Biochemist: The target is a THAP-type domain-containing protein from Parasteatoda tepidariorum: MPRTCSVFGCRGNFRYGPKVSAFRFPRDPELAKIWAKCTMRKDFKPLENSRICELHFHKDDIIREISGFDEKTNRLITCRLQNPRMRKGAVPLYPLAP

The starting antibody Fv, numbered sequentially along its heavy (H:) and light (L:) chains, is: VH: EVQLQQSGPELVKPGASVKMSCKASGYTFTSYFMHWVKQKPGQGLEWIGYISPAWDETKYNEKFKGKATLTSDKSSSTAYMELSSLTSEDSAVYYCARPYDDGYWGQGTLVTVSA VL: DIVMTQSPATLSVTPGDRVSLSCRASQSVDDDLHWYRQKSHESPRLLIKYADELESGIPSRFSGSGSGSDFTLSINSVEPEDVGVYYCQNSYDFPYTFGSGTKLEIK

This is the structural model for those sequences.
Amino acid sequence: MPRTCSVFGCRGNFRYGPKVSAFRFPRDPELAKIWAKCTMRKDFKPLENSRICELHFHKDDIIREISGFDEKTNRLITCRLQNPRMRKGAVPLYPLAP
Amino acid sequence: EVQLQQSGPELVKPGASVKMSCKASGYTFTSYFMHWVKQKPGQGLEWIGYISPAWDETKYNEKFKGKATLTSDKSSSTAYMELSSLTSEDSAVYYCARPYDDGYWGQGTLVTVSA
Amino acid sequence: DIVMTQSPATLSVTPGDRVSLSCRASQSVDDDLHWYRQKSHESPRLLIKYADELESGIPSRFSGSGSGSDFTLSINSVEPEDVGVYYCQNSYDFPYTFGSGTKLEIK
Repeated sequence: MPRTCSVFGCRGNFRYGPKVSAFRFPRDPELAKIWAKCTMRKDFKPLENSRICELHFHKDDIIREISGFDEKTNRLITCRLQNPRMRKGAVPLYPLAP
Repeated sequence: EVQLQQSGPELVKPGASVKMSCKASGYTFTSYFMHWVKQKPGQGLEWIGYISPAWDETKYNEKFKGKATLTSDKSSSTAYMELSSLTSEDSAVYYCARPYDDGYWGQGTLVTVSA
Repeated sequence: DIVMTQSPATLSVTPGDRVSLSCRASQSVDDDLHWYRQKSHESPRLLIKYADELESGIPSRFSGSGSGSDFTLSINSVEPEDVGVYYCQNSYDFPYTFGSGTKLEIK
């Protein structure tokens, strides 16, 4: 099972919740602090294995394909990643009250 | 380049405490977790825990709670581990490491507990 | 605790052999699995991170595969310098346990 989401109230990858891609906190401490605030959890400090799931990011921040030119066939080849990647510098969507 | 420089070997008596250091250089100390690993002579690796310098947060293997205490000093980029109430079972090499967030390991600190 | 079971305990090979080392977790660890080699009197050295990512500076003869609970480290042509003990480690859940190791030796 993928690791559960750290965002308050999110059921991403919890038992009986949606199965989603989840991403580790960034290395940059200032960006990591922003991600921590976006969890909506008071005084949250990320563990080494803490993650925030895809439900909290703009779709364009998630890299699901890579492309490369194949000189043997003279074609652009696009491959779908088994594990989506997060764009460097991405910030989770900050949840707002309805 | 990234280096983890550990303090020298310790020869200590049962019941004493020892505090060892791990000085990090070549990277931003607060961007990574520092792990500690025990290896008894001729035996495998045992995870002790980690410290997050950025969050001043520690995580311990339950086996080592009460035995090991992890601290860090951001101003000197140095992580510390103190072992208390030493017994012969604590005789080992102790590594500090960034084990898989690009792998960098200290050279190890040999602790010998001798009656 | 997640138990990491490595097999075989010892593997004796001839240079040039293709070898596979097994690591099994007692529960799923996703891809949070890392491989190390420790040569005699040295610190461990990371070979593979996150199940299949080759560490920079590690020869391409090393590769990792698997996910969940069954993992394999492969060396497609063993060299004499590959002698040592190989450990897997979980970073999925605490404690971040290591396997008991596989000793690779040359006949």

Structural biologist: All the structures and binding changes here are computed, not measured.

Biochemist: The first trial makes F to Y at position H:33 and Y to V at H:50. H:F33 packs against the target's L47 and E48, while H:Y50 rests on E48 and hydrogen-bonds to its backbone. Is binding more or less avid?

Structural biologist: Far less avid, the prediction says, with no reliable pose. Valine cannot make that hydrogen bond, though either mutation could be responsible.

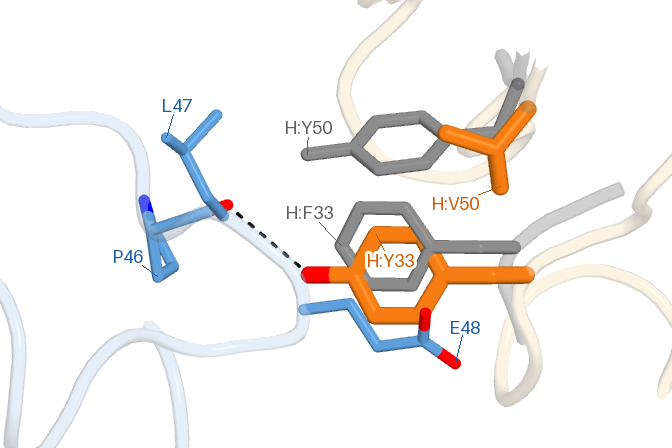
H:F33Y and H:Y50V near L47 and E48, with old side chains gray, new ones orange and target residues blue. The close-ups each come from a single predicted structure, whose polar contacts are dashed; the text goes by what most predictions agree on, which may be fewer bonds.

Biochemist: Take Y to F at L:50 and S to K at L:91. Both original residues graze R24, and L:S91 also brushes E48 and N49. What happens to binding?

Structural biologist: It likely falls steeply, and the complex cannot be placed confidently. A long, positive lysine may sit badly beside R24.

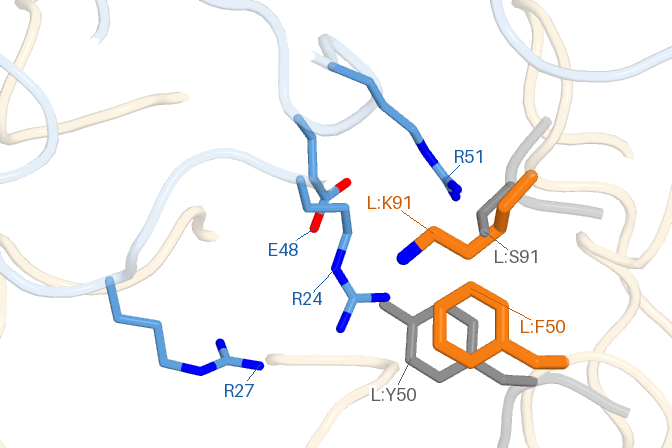
L:S91K and L:Y50F with target R24, R27, E48 and R51.

Biochemist: What is the impact of Y to R at H:50 with Y to L at L:96? Both tyrosines pack on E48 and hydrogen-bond to it.

Structural biologist: Predicted binding strength decreases sharply, leaving no dependable pose. Arginine's charge suits glutamate, but presumably cannot replace the fit of those rings.

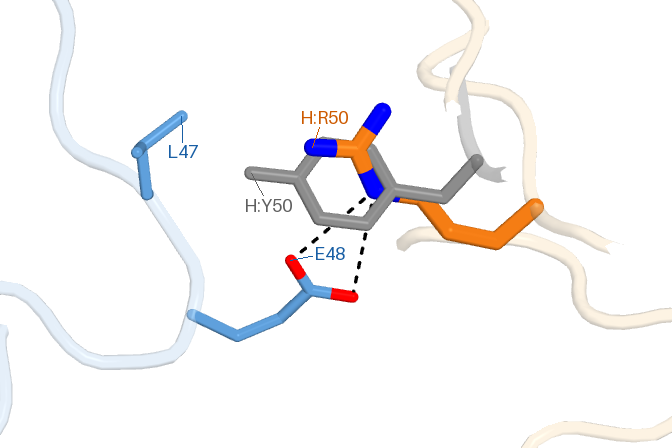
H:Y50R beside target L47 and E48.

Biochemist: Could D to S at L:31 and Y to N at L:92 cost some grip? L:D31 skims N83. L:Y92 packs on R3, hydrogen-bonds to M1's backbone, and bonds to R3 and N49 through its own backbone.

Structural biologist: No, the modelled grip tightens, and both mutations enter the working design. L:S31 still skims N83, and L:N92 keeps only the backbone bond to N49. The contacts don't explain the gain.

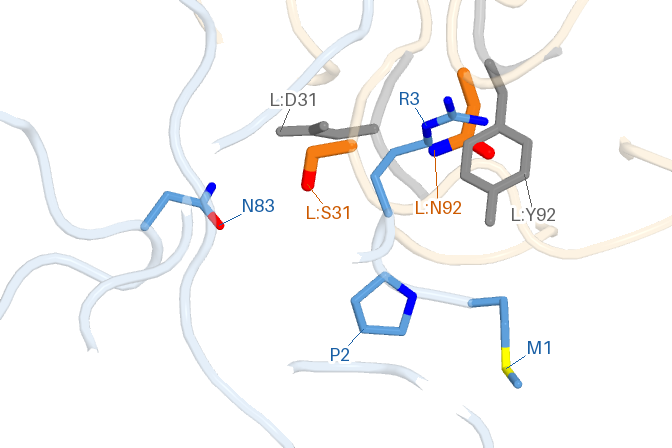
L:Y92N and L:D31S with target M1, P2, R3 and N83.

Biochemist: Now S to I at H:31 and E to R at H:57. The serine lightly touches R27 and P29; the glutamate forms a salt bridge with K45. Do they raise, lower or preserve binding?

Structural biologist: They lower it in the prediction. H:I31 packs on P29, and H:R57 lies against K45 and L47, bonding to K45's backbone. Trading a salt bridge for neighboring positive charges may outweigh that.

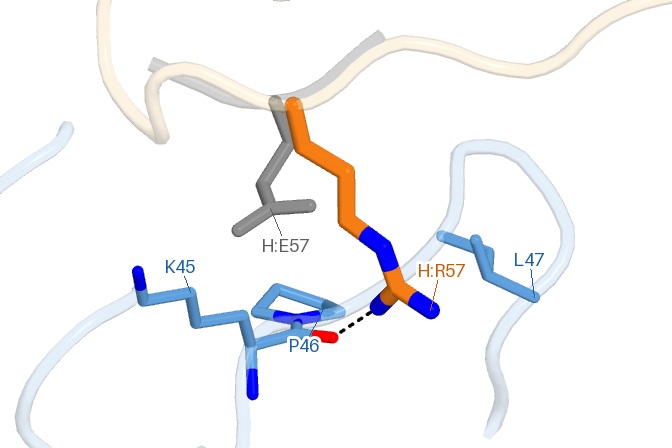
H:E57R near target K45, P46 and L47.

Biochemist: With A to L at H:54 and D to F at L:30, is binding more or less avid? The alanine just reaches P29, and the aspartate brushes M1, P2 and R3.

Structural biologist: More avid, as modelled, so both are kept. H:L54 packs on P29 and L:F30 on R3. H:S31 also bonds to R27's backbone, and H:W55 gains packing on A36. The larger hydrophobic side chains probably fill loosely covered edges.

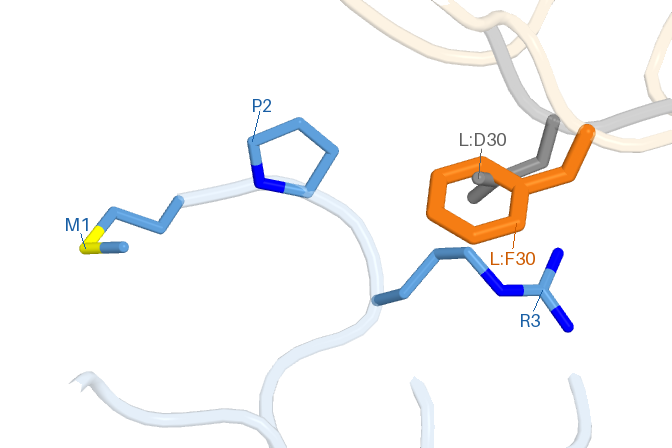
L:D30F beside target M1, P2 and R3.

Biochemist: What happens with F to R at H:33 and F to M at L:94? Both rings pack on L47, with H:F33 also against E48 and L:F94 against N49.

Structural biologist: Binding likely drops a long way, and no convincing pose emerges. Flexible side chains may cradle L47 poorly.

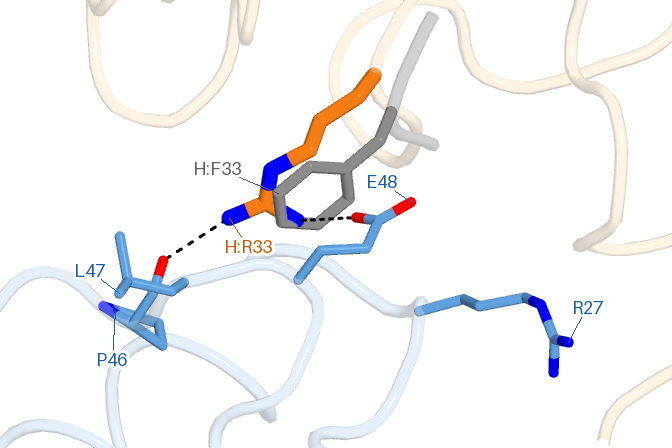
H:F33R with target R27, P46, L47 and E48.

Biochemist: And the impact of F to Q at H:33 with Y to R at L:96? Both original rings lie against E48, the tyrosine hydrogen-bonding to it.

Structural biologist: Computed binding strength decreases greatly, with the pose uncertain. Polar side chains apparently cannot stand in for this aromatic pair.

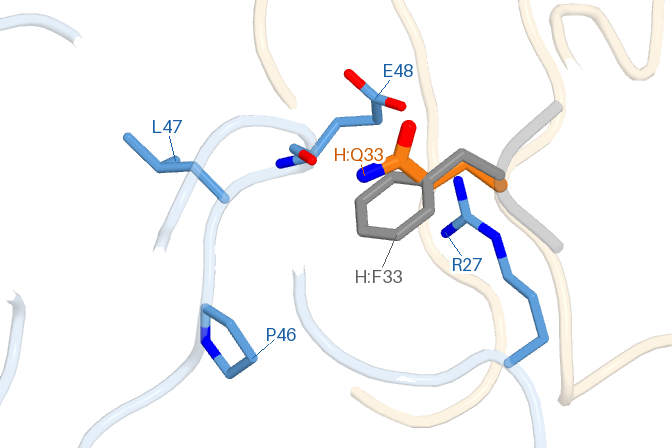
H:F33Q laid onto the earlier design's pose, with target R27, P46, L47 and E48.

Biochemist: Could S to Y at L:91 and Y to H at L:96 loosen the grip? L:S91 now hydrogen-bonds to R24 through side chain and backbone, while L:Y96 holds E48.

Structural biologist: Yes, the predicted grip loosens greatly. L:Y91 and H:H35 bond to E48, but L:H96 makes no lasting contact. The R24 bonds from L:91 disappear, as do those from H:Y100 to E48 and L:S31 to N83. Extra bulk at L:91 may disrupt the network.

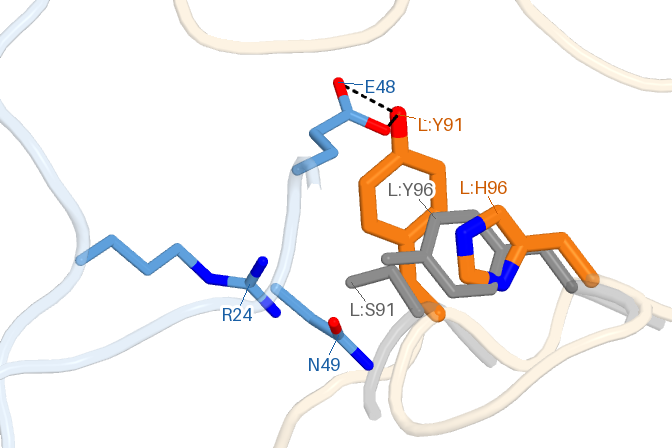
L:S91Y and L:Y96H with target R24, E48 and N49.

Biochemist: Consider T to H at H:28, which has no stable contact, and L to V at H:54, which packs on P29. Is binding raised, lowered or preserved?

Structural biologist: Lowered, by prediction. H:H28 finds no partner. H:V54 still meets P29, but H:S31 loses its R27 bond and H:W55 its A36 packing. Valine may seat the neighboring loops less well.

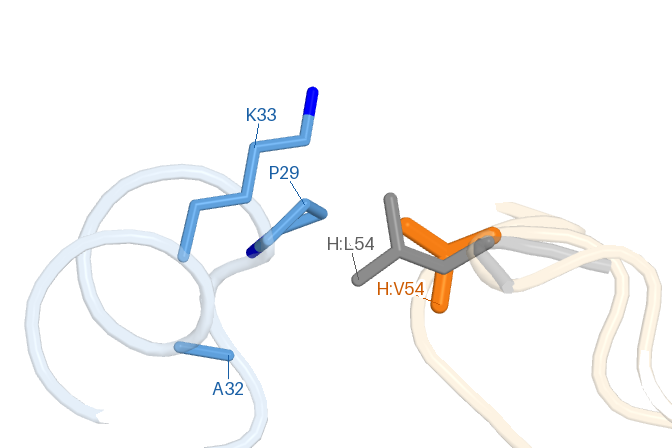
H:L54V near target P29, A32 and K33.

Biochemist: How avidly does a variant with S to K at L:31 and Y to F at L:96 bind? The serine hydrogen-bonds to N83, the tyrosine to E48.

Structural biologist: Less avidly than the working design, in the model. L:K31 only grazes Q82 and N83, and L:F96 packs on E48 and N49 without a hydrogen bond. H:H35 bonds to E48 and L:Y50 packs on R24, but L:D32 and L:S91 release R24. Either lost hydroxyl could matter.

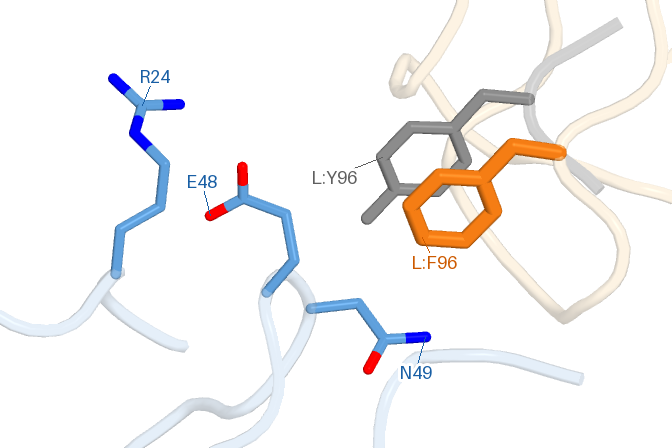
L:Y96F with target R24, E48 and N49.

Biochemist: What happens with D to S at H:101 and F to Y at L:94? The aspartate salt-bridges R27, and the phenylalanine covers L47 and N49.

Structural biologist: Binding likely goes far down, with no trustworthy pose. Losing the charge opposite R27 is a plausible cause, though the added hydroxyl may contribute.

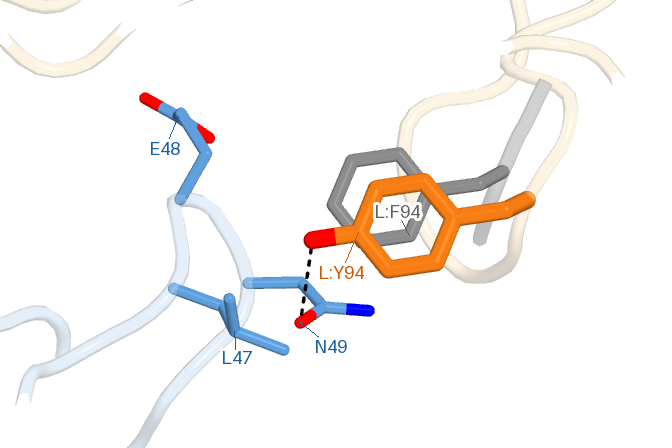
L:F94Y beside target L47, E48 and N49.

Biochemist: What is the impact of P to I at H:99 and Y to Q at L:50? The proline has no persistent contact, and the tyrosine skims R24 and R27.

Structural biologist: Predicted binding strength increases, and both join the working design. Neither new residue holds the target, yet hydrogen bonds appear from H:Y100 to R24, L:S31 to Q82 and L:N92 to R3. The benefit seems indirect, perhaps from loops settling differently.

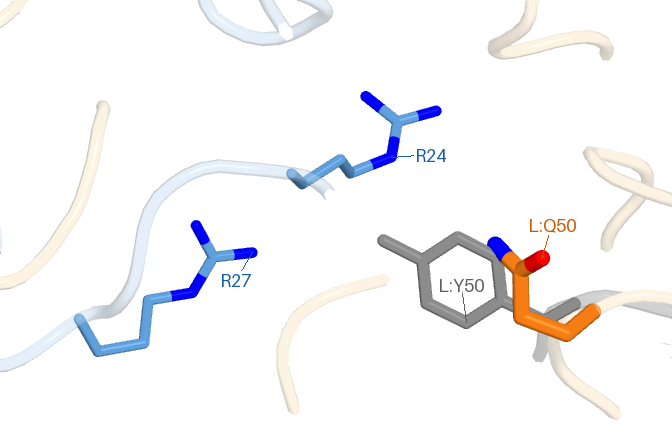
L:Y50Q near target R24 and R27.

Biochemist: Could F to R at H:33 with F to S at L:94, replacing the rings on L47, cost some grip?

Structural biologist: Yes, the computed grip loosens severely, and the pose is unresolved. L47 probably needs hydrophobic cover that this pair cannot supply.

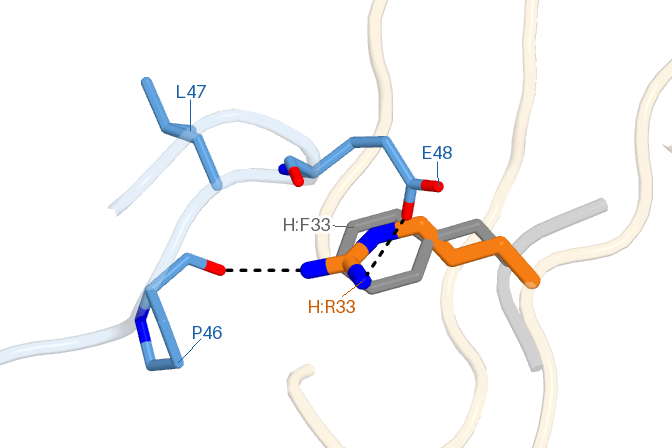
H:F33R with target P46, L47 and E48.

Biochemist: Next is F to L at L:30, which packs on R3, with E to Q at L:53, which grazes R85. Do they raise, lower or preserve binding?

Structural biologist: They are predicted to lower it. L:L30 packs on M1 and P2 instead, and L:Q53 has no lasting contact. R3 loses its salt bridge to L:D32 and its bond to L:N92, while L:S31 releases Q82. The flat ring may hold R3 in place for its polar partners.

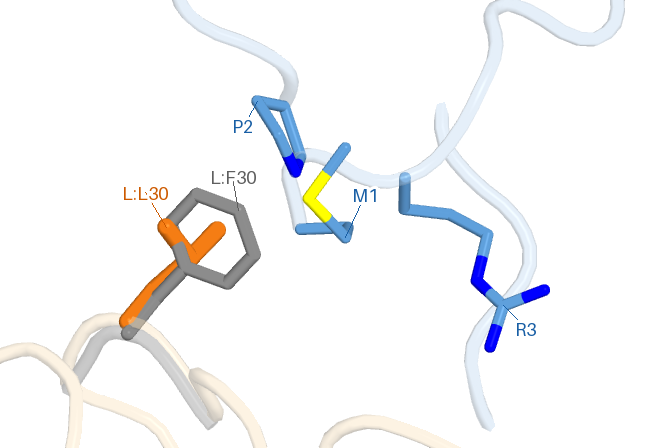
L:F30L beside target M1, P2 and R3.

Biochemist: Is binding more or less avid with T to R at H:28 and L to Y at H:54? The threonine brushes P29, and the leucine packs on it.

Structural biologist: Less avid, as computed. H:R28 makes no stable contact, and H:Y54 stays on P29. As with valine, the H:S31 bond to R27 and H:W55 packing on A36 vanish. Leucine's shape may fit best, although H:28 changes in both trials.

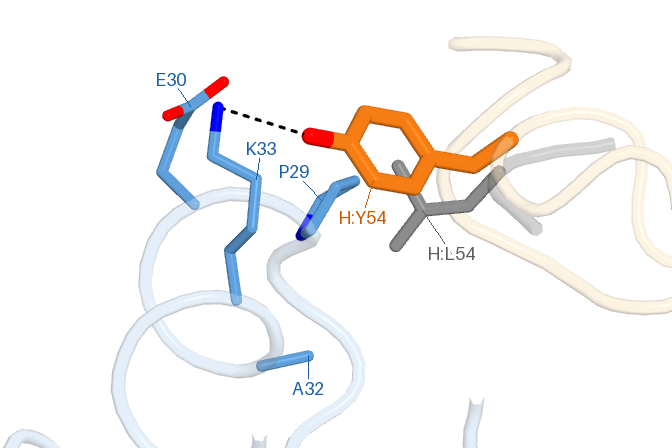
H:L54Y near target P29, E30, A32 and K33.

Biochemist: What happens with T to L at H:28, just touching P29, and S to H at L:31, hydrogen-bonded to Q82 and N83?

Structural biologist: Binding likely goes down. H:L28 packs on P29, L:H31 on N83 and L:F30 on P2. However, the serine's bonds are gone, L:N92 releases R3 and L:D93 leaves P2. The new packing apparently fails to repay the lost hydrogen bonds.

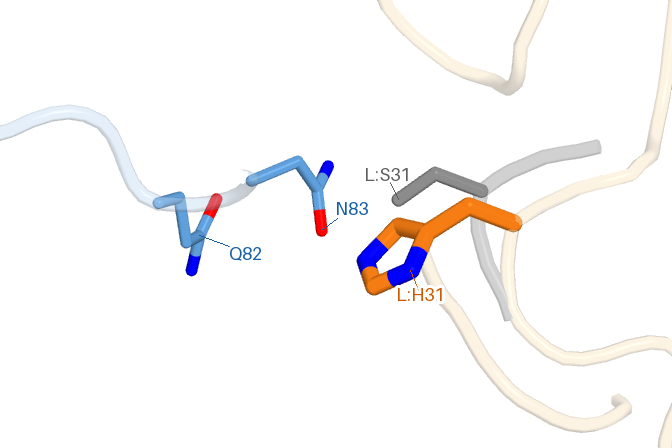
L:S31H beside target Q82 and N83.

Biochemist: Which design is best overall?

Structural biologist: The one carrying H:A54L, H:P99I, L:D30F, L:D31S, L:Y50Q and L:Y92N. It has a confident modelled interface and is predicted to bind far better than the start: VH: EVQLQQSGPELVKPGASVKMSCKASGYTFTSYFMHWVKQKPGQGLEWIGYISPLWDETKYNEKFKGKATLTSDKSSSTAYMELSSLTSEDSAVYYCARIYDDGYWGQGTLVTVSA VL: DIVMTQSPATLSVTPGDRVSLSCRASQSVFSDLHWYRQKSHESPRLLIKQADELESGIPSRFSGSGSGSDFTLSINSVEPEDVGVYYCQNSNDFPYTFGSGTKLEIK

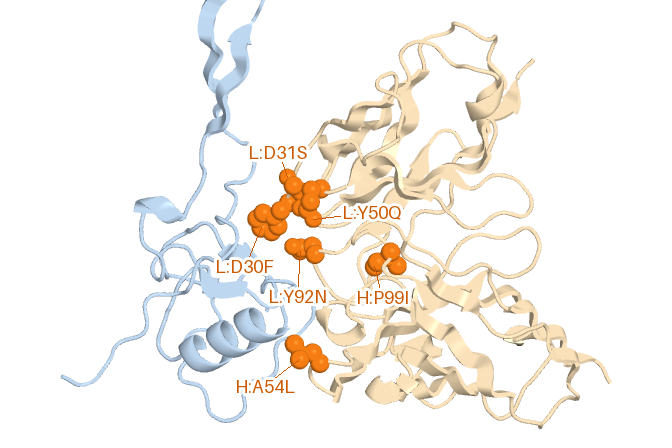
The whole final complex, with the target pale blue, the binder pale orange and side chains that differ from the start as orange spheres.

Biochemist: So what does this target want from a binder?

Structural biologist: The predictions favor aromatic rings around the target's L47 to N49 loop: H:F33 and L:F94 for packing, and H:Y50, H:Y100 and L:Y96 for hydrogen bonds to E48. They favor acidic partners for its arginines, with H:D101 facing R27 and L:D32 facing R3, R24 and R51. Small polar residues suit H:31, L:31, L:91 and L:92. Hydrophobic cover completes the interface: L:F30 on R3, H:L54 on P29, and H:W55 across A32, K33, A36, K45 and P46.

They argue against replacing the central rings, enlarging those serines, or putting positive charge beside R24 or K45. Because the mutations come in pairs, each single-position preference remains an inference.